Side-chain swaps in a nanobody against a Methanofollis thioredoxin

The target was the thiol reductase thioredoxin from Methanofollis: MPRLVLIDFYSAWCEPCREQTAAVDEVAGRLGEAVEVRKVDVAERRDLVSAYRLTTVPTIVIEMDGKVVKRLERPADAETLESLLNSLTDDHETRGRDYEQTSAD

The starting binder was a nanobody (VHH) of 119 residues: EVQLVESGGGLVQAGGSLRLFCAASGFVSGEGAMAWLRQAPGKRREWVALIYRDGAALYAKSVKDRFTISRDNAKNTVSLQMNSLKPEDTAIYFCAKIWLEDGRTRLSWGQGTQVTVSS

Co-folded model of the target and the binder:
Amino acid sequence: MPRLVLIDFYSAWCEPCREQTAAVDEVAGRLGEAVEVRKVDVAERRDLVSAYRLTTVPTIVIEMDGKVVKRLERPADAETLESLLNSLTDDHETRGRDYEQTSAD
Amino acid sequence: EVQLVESGGGLVQAGGSLRLFCAASGFVSGEGAMAWLRQAPGKRREWVALIYRDGAALYAKSVKDRFTISRDNAKNTVSLQMNSLKPEDTAIYFCAKIWLEDGRTRLSWGQGTQVTVSS
Repeated sequence: MPRLVLIDFYSAWCEPCREQTAAVDEVAGRLGEAVEVRKVDVAERRDLVSAYRLTTVPTIVIEMDGKVVKRLERPADAETLESLLNSLTDDHETRGRDYEQTSAD
Repeated sequence: EVQLVESGGGLVQAGGSLRLFCAASGFVSGEGAMAWLRQAPGKRREWVALIYRDGAALYAKSVKDRFTISRDNAKNTVSLQMNSLKPEDTAIYFCAKIWLEDGRTRLSWGQGTQVTVSS
């Protein structure tokens, strides 16, 4: 199983961030141990803002085995997030497809 | 003891531009972040832009690529350049100072300046 990490970058006074975080919490409840969720307040983690080259919030970053495979700067509901995470897992395990790093920079 | 005073608001046609200014007086930590928030009638106050001491900036998605926040640490000022304004940008705009207290983000804001965008 690839290690999936979903990073939820947010700000405390950002209403779209609050909605995105609620969707993230819902998908975390559905998938359990299949995804590790990290929530990052951008006011507290200037270093991560720089490291991930963020320009806006909310931003979702999905890593697979330590590599960024998706970046979402548009809101996504829990169903969309779950489908995306399941698709990443299924493609990696069931097809034997060669990994190709996307250009998420 | 920090006082934040916004200015530069006004009435503008859709598609137009305005530049807001925020003057900080009293003690201002040079290491804090500054922000712009806005509140439209009947709506919750929402985050617009944040700028760190080193000049790095973050924007709400709705204003990204149209608004630019900047700061002048020597003058203790922050500004917000607003281009391609839309009626949805109509709001009272607040300048804010952000800091950490006991591991939690805190902010305070000024009295606000009105921006009205006519169609």

The site combined helical residues of the target, including Val42, Ala43, Glu44, Arg46, Val49 and Ser50, with loops around Trp13 and from Leu54 to Val57. At the start, the binder's second complementarity-determining region (CDR2) lay against Val42, Arg46, Val49 and the Thr55 loop, while CDR3 reached Trp13 and Glu44. In the binder's framework, Trp47 rested on target Trp13, Cys14 and Val57, and Arg44 formed a salt bridge with target Glu15. Residues are numbered sequentially along each chain, not by an antibody scheme.

All structures here were modelled, and every binding outcome is a prediction drawn from them, not a measurement. Each round altered the best design so far, called the current lead.

Round 1. Against the target, the variant with Y59Q and T105Y was predicted to perform worse than the starting design, which stayed the lead. Binder Tyr59 in CDR2 had hydrogen-bonded through its backbone to target Thr55 and Thr56, and Thr105 in CDR3 had rested against target Trp13. The variant could not be placed reliably, so its contacts were unknown and neither swap could be singled out.

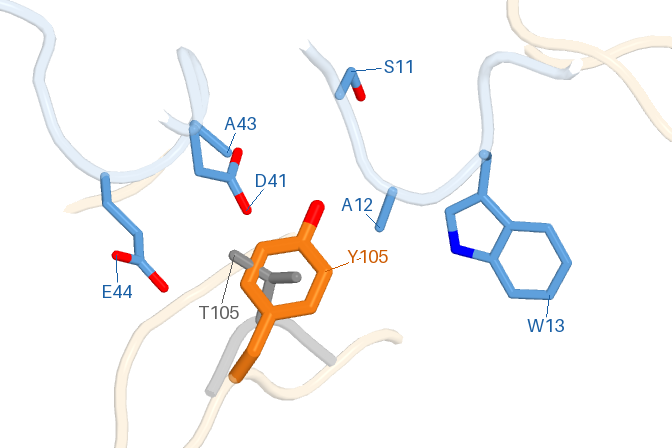
The T105Y swap is shown near target Trp13, Asp41, Ala43 and Glu44, with the old side chain gray, the new one orange and target residues blue. Here and below, any dashes link polar atoms that lie close in one sampled model; the text goes by what most predictions agree on, which may be fewer bonds.

Round 2. Swapped into the current lead, Y52W and T105I were predicted to impair binding severely, and both were dropped. Binder Tyr52 had done two jobs, lying against target Arg46 and Val49 and hydrogen-bonding to the backbone of Val42. Tryptophan is larger and lacks tyrosine's hydroxyl, while isoleucine removed the hydroxyl at binder position 105. Either might have mattered, but no dependable model of the complex emerged.

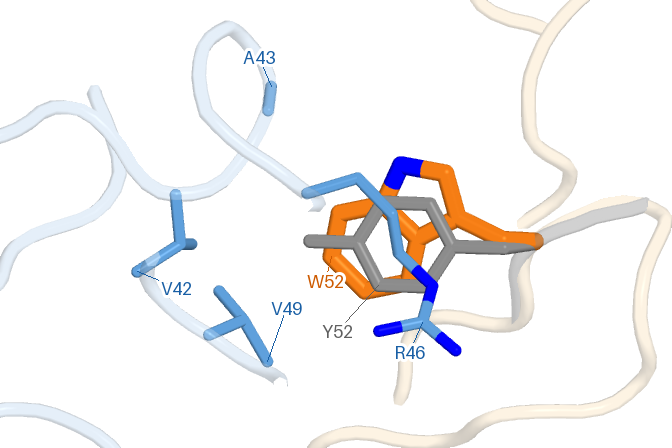
Y52W is shown with target Val42, Ala43, Arg46 and Val49, the variant overlaid on the earlier design's pose.

Round 3. Applied to this binder, A56N and Y59F were predicted to be highly detrimental, so the lead stood. Binder Ala56 had only grazed target Arg46, and Tyr59 had made its hydrogen bonds with backbone atoms that phenylalanine also has. The variant's placement was uncertain, and the old contacts did not explain so large a loss.

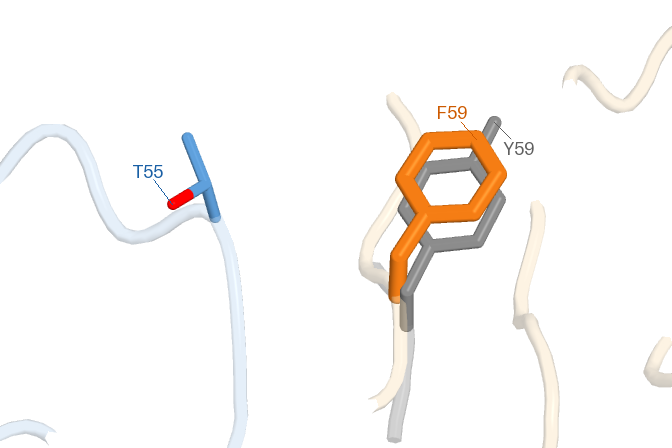
Y59F is shown beside target Thr55.

Round 4. The L58E variant was predicted to perform far worse than the current lead and was set aside. Binder Leu58 in CDR2 had nestled among target Val42, Val49, Leu54 and Thr55, a largely nonpolar patch. No trustworthy pose was found with glutamate, but the likely cost was stripping water from a charged group that had no partner there.

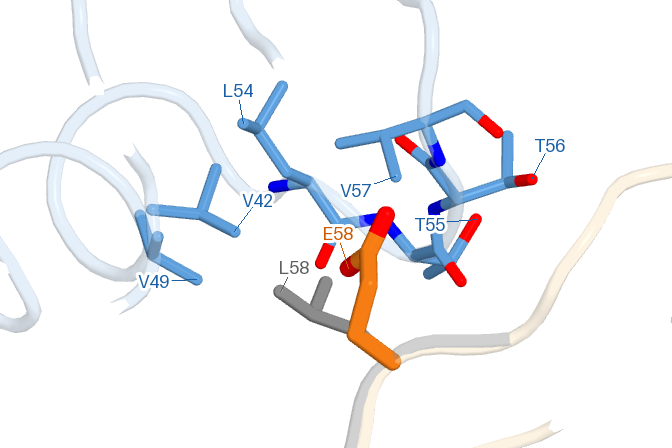
L58E is shown among target Val42, Val49, Leu54 and Thr55, the variant overlaid on the earlier design's pose.

Round 5. Introduced together, Y52L and D54A greatly impaired predicted binding and were not kept. Binder Asp54 in CDR2 had formed a salt bridge with target Arg46, the same residue that Tyr52 leaned on. Alanine cannot pair with a charge, and leucine cannot replace tyrosine's hydrogen bond to target Val42. Those losses offered a plausible explanation, although the variant had no reliable pose to check it against.

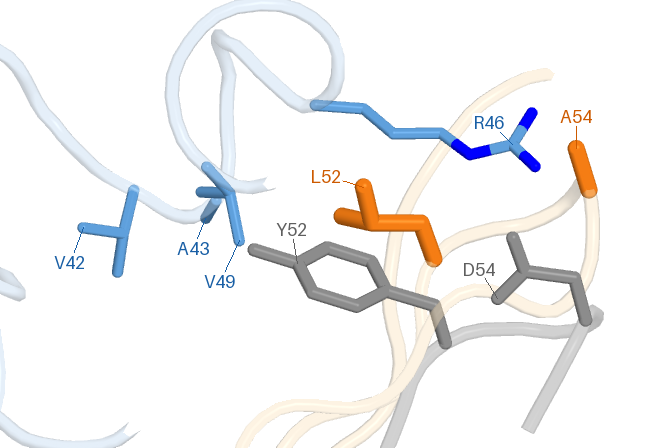
Y52L and D54A are shown with target Val42, Ala43, Arg46 and Val49.

Round 6. Applied alone, A56L was predicted to be beneficial for binding, and the variant became the current lead. Where alanine had just brushed target Arg46, this CDR2 leucine lay against Arg46, Val49 and Ser50. The longer nonpolar side chain probably covered helix surface that a methyl group could not reach. The gain came even though the model lost the salt bridge between binder Arg44 and target Glu15.

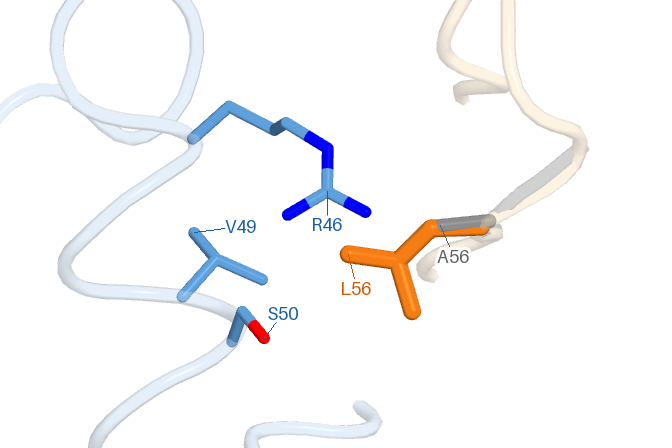
A56L is shown with target Arg46, Val49 and Ser50.

Round 7. Against the target, the variant with Y52W and D54Q was computed to perform worse than the current lead, which was retained. Binder Trp52 touched target Val42, Arg46 and Val49 but lacked tyrosine's hydrogen bond, and Gln54 offered Arg46 a hydrogen bond in place of a salt bridge. At target Trp13, binder Ile98 gained contact while Trp47 lost its backbone hydrogen bond. Packing apparently did not make up for the poorer polar contacts.

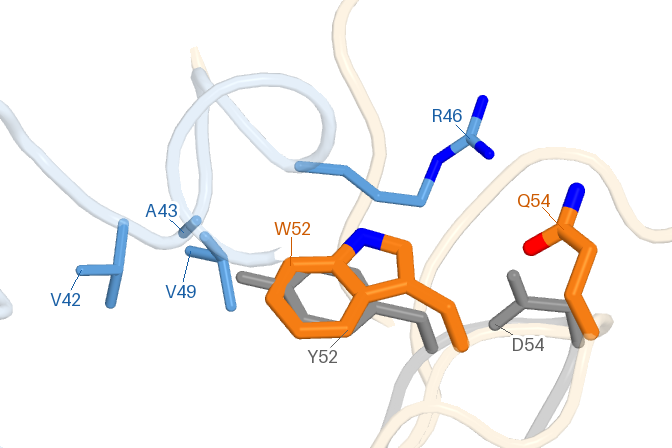
Y52W and D54Q are shown with target Val42, Ala43, Arg46 and Val49.

Round 8. Swapped into the current lead, L50N and T105N were predicted to impair binding sharply and were discarded. Binder Leu50 in CDR2 had made no consistent target contact, whereas Thr105, in this lead, hydrogen-bonded to target Asp41 and Glu44. Asparagine might have upset those bonds or, at position 50, the binder's own packing. Without a credible pose, both ideas remained guesses.

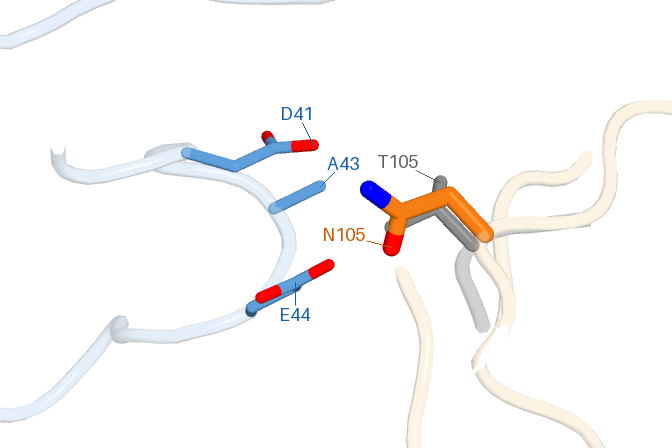
T105N is shown with target Asp41, Ala43 and Glu44, the variant overlaid on the earlier design's pose.

Round 9. Applied to this binder, L56F and L58V were predicted to be detrimental, and both leucines stayed. Binder Phe56 still met target Arg46 and Val49 but no longer Ser50. The shorter Val58 touched target Thr55 and Thr56, giving up Val42, Val49 and Leu54, and binder Tyr52 also lost Val49. Binder Tyr59 gained a backbone hydrogen bond with target Val57, and Lys61 reached target Glu73, but these seemingly could not offset thinner coverage of the nonpolar patch.

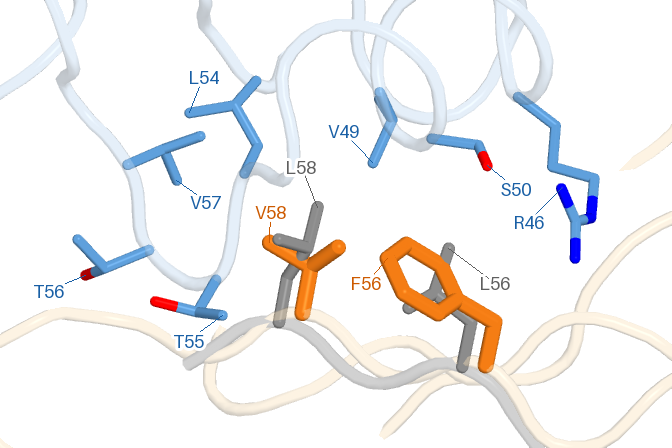
L58V and L56F are shown with target Arg46, Val49, Ser50 and Leu54 through Val57.

Round 10. The D54T variant was predicted to perform far worse than the current lead and was rejected. Binder Thr54 scarcely reached target Arg46, so the salt bridge vanished, and Leu56 lost its contact with that arginine too. This single swap isolated the value of the aspartate, which perhaps both paired with the arginine's charge and held its flexible side chain where neighbours could pack against it.

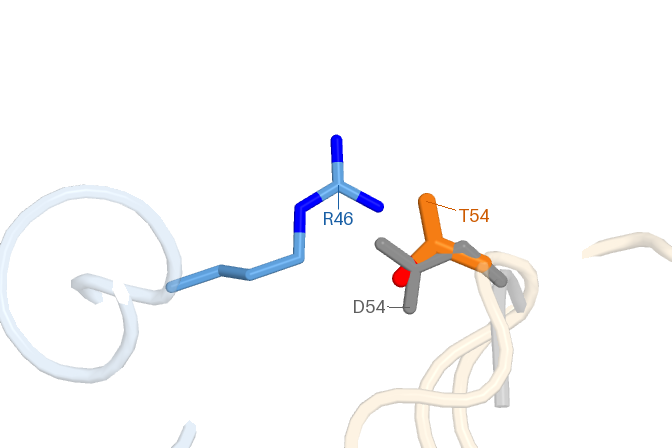
D54T is shown beside target Arg46.

Round 11. Swapped into the current lead, L100R left predicted binding about the same and was not adopted. Binder Leu100 in CDR3 had rested against target Glu44, and arginine formed a salt bridge with it instead. An ion pair can cost as much in lost hydration and mobility as it returns, which may have happened here.

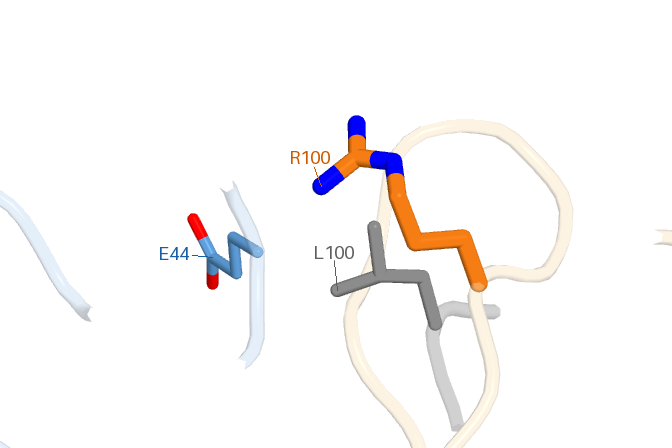
L100R is shown beside target Glu44.

Round 12. Applied to this binder, I98W was predicted to be detrimental, leaving the lead unchanged. In that lead, Ile98 in CDR3 only skimmed target Ala43, whereas tryptophan pressed against both Ala43 and Trp13. The added contacts did not explain the result, though the bulky ring may have crowded its surroundings.

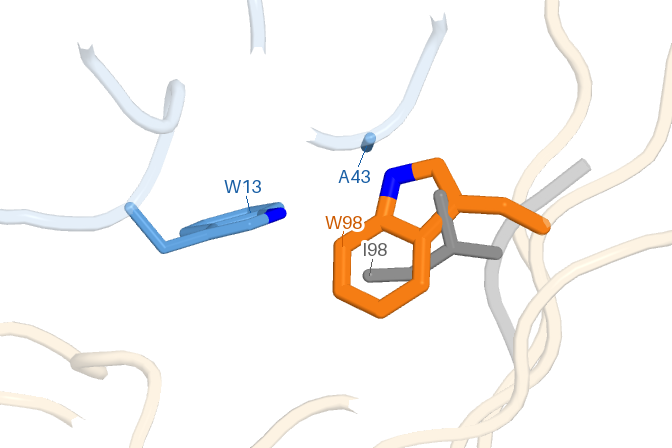
I98W is shown with target Trp13 and Ala43.

Round 13. Against the target, the variant with Y59L and L100K was predicted to perform better than the current lead, and both swaps were carried forward. Binder Leu59 kept the backbone hydrogen bonds to target Thr55 and Thr56, and Lys100 lay against target Glu44 as leucine had. The differences appeared elsewhere: binder Arg44 regained its salt bridge with target Glu15, Ile98 met target Trp13, and Trp47 lost its backbone bond to Trp13. The benefit may therefore have been indirect, and it could not be assigned to either swap.

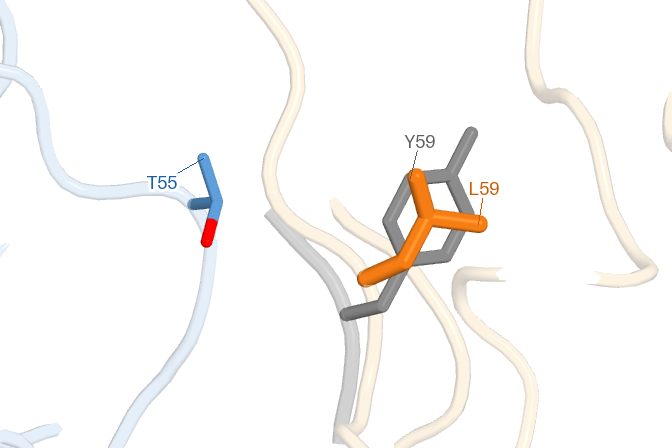
Y59L is shown beside target Thr55.

Round 14. Introduced into the current lead, D54W and L59N were predicted to impair binding severely, and neither was kept. Tryptophan put a large neutral ring in place of the charge that had paired with target Arg46, while asparagine could in principle have kept Leu59's backbone bonds. The complex could not be modelled with confidence, but round 10 made the missing salt bridge a reasonable suspect.

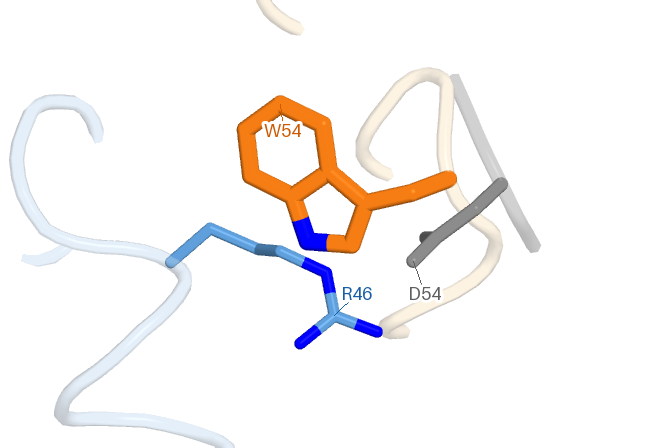
D54W is shown with target Arg46, the variant overlaid on the earlier design's pose.

Round 15. Applied together, Y52M and D54E were predicted to be highly detrimental, so the lead held. Methionine lacked the ring and hydroxyl that binder Tyr52 had presented to target Val42, Arg46 and Val49. Glutamate preserved the negative charge, but its extra methylene might have misaligned it with Arg46. No reliable pose was obtained, and the two effects could not be separated.

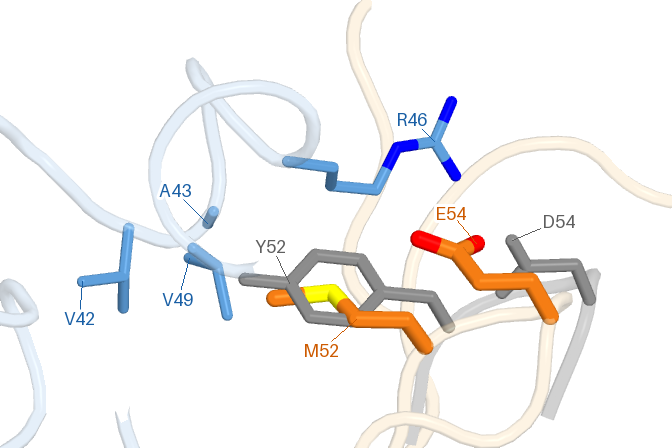
Y52M and D54E are shown with target Val42, Ala43, Arg46 and Val49.

Round 16. The variant with G32L and L107V was predicted to perform far better than the current lead and replaced it. Neither binder Gly32 in CDR1 nor Leu107 in CDR3 had held a lasting target contact in that lead. Now Leu32 lay against target Glu44, and Val107 against Trp13. Binder Leu50 and Ile98 also settled onto target Ala43, and Trp47 recovered its backbone bond with Trp13, although Lys100 left Glu44. Together, one larger side chain and one smaller seemed to let this face of the binder sit more snugly.

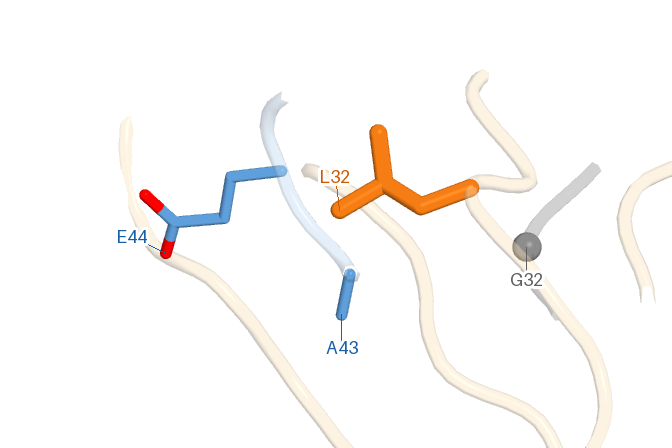
G32L is shown with target Ala43 and Glu44.

The best design overall carried G32L, A56L, Y59L, L100K and L107V. Its interface was modelled with confidence, and it was predicted to bind far better than the start.

Its sequence was: EVQLVESGGGLVQAGGSLRLFCAASGFVSGELAMAWLRQAPGKRREWVALIYRDGLALLAKSVKDRFTISRDNAKNTVSLQMNSLKPEDTAIYFCAKIWKEDGRTRVSWGQGTQVTVSS

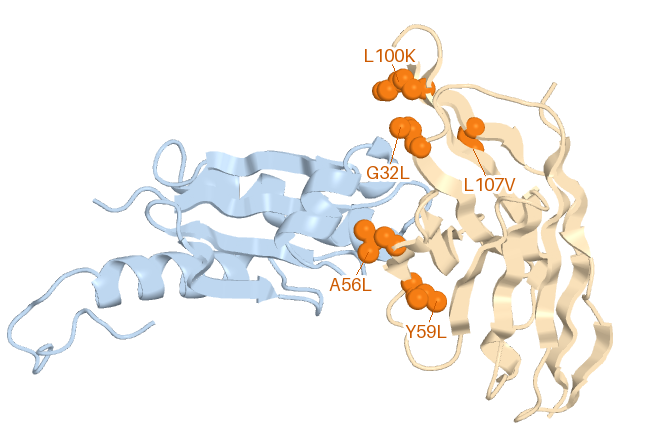
The whole final complex is shown with the target pale blue, the binder pale orange and the side chains that differ from the start as orange spheres.

Taken together, the predictions favored a binder anchored through CDR2. Single swaps gave the clearest evidence: aspartate at 54 to pair with target Arg46, leucine at 56 to cover Arg46, Val49 and Ser50, and leucine at 58 to fill the patch around Val42, Val49 and Leu54. Tyrosine at binder position 52 combined packing with a hydrogen bond, and every variant replacing it fared worse, though always with a second swap. Position 59 bonded to the target's Thr55 loop through its backbone, and leucine there was favored alongside Lys100.

Beyond CDR2, the best model surrounded target Trp13 with binder Leu37, Trp47, Val107 and Trp109, and set mid-sized aliphatic side chains, Ile98 and Leu32, against target Ala43 and Glu44. The support for Leu32 and Val107 applied to them as a pair. The predictions argued against removing the charge at 54, placing an acid at 58 or enlarging 98 to tryptophan, and they gave no reward for an extra salt bridge at 100. They favored close-fitting nonpolar side chains around a preserved set of polar contacts.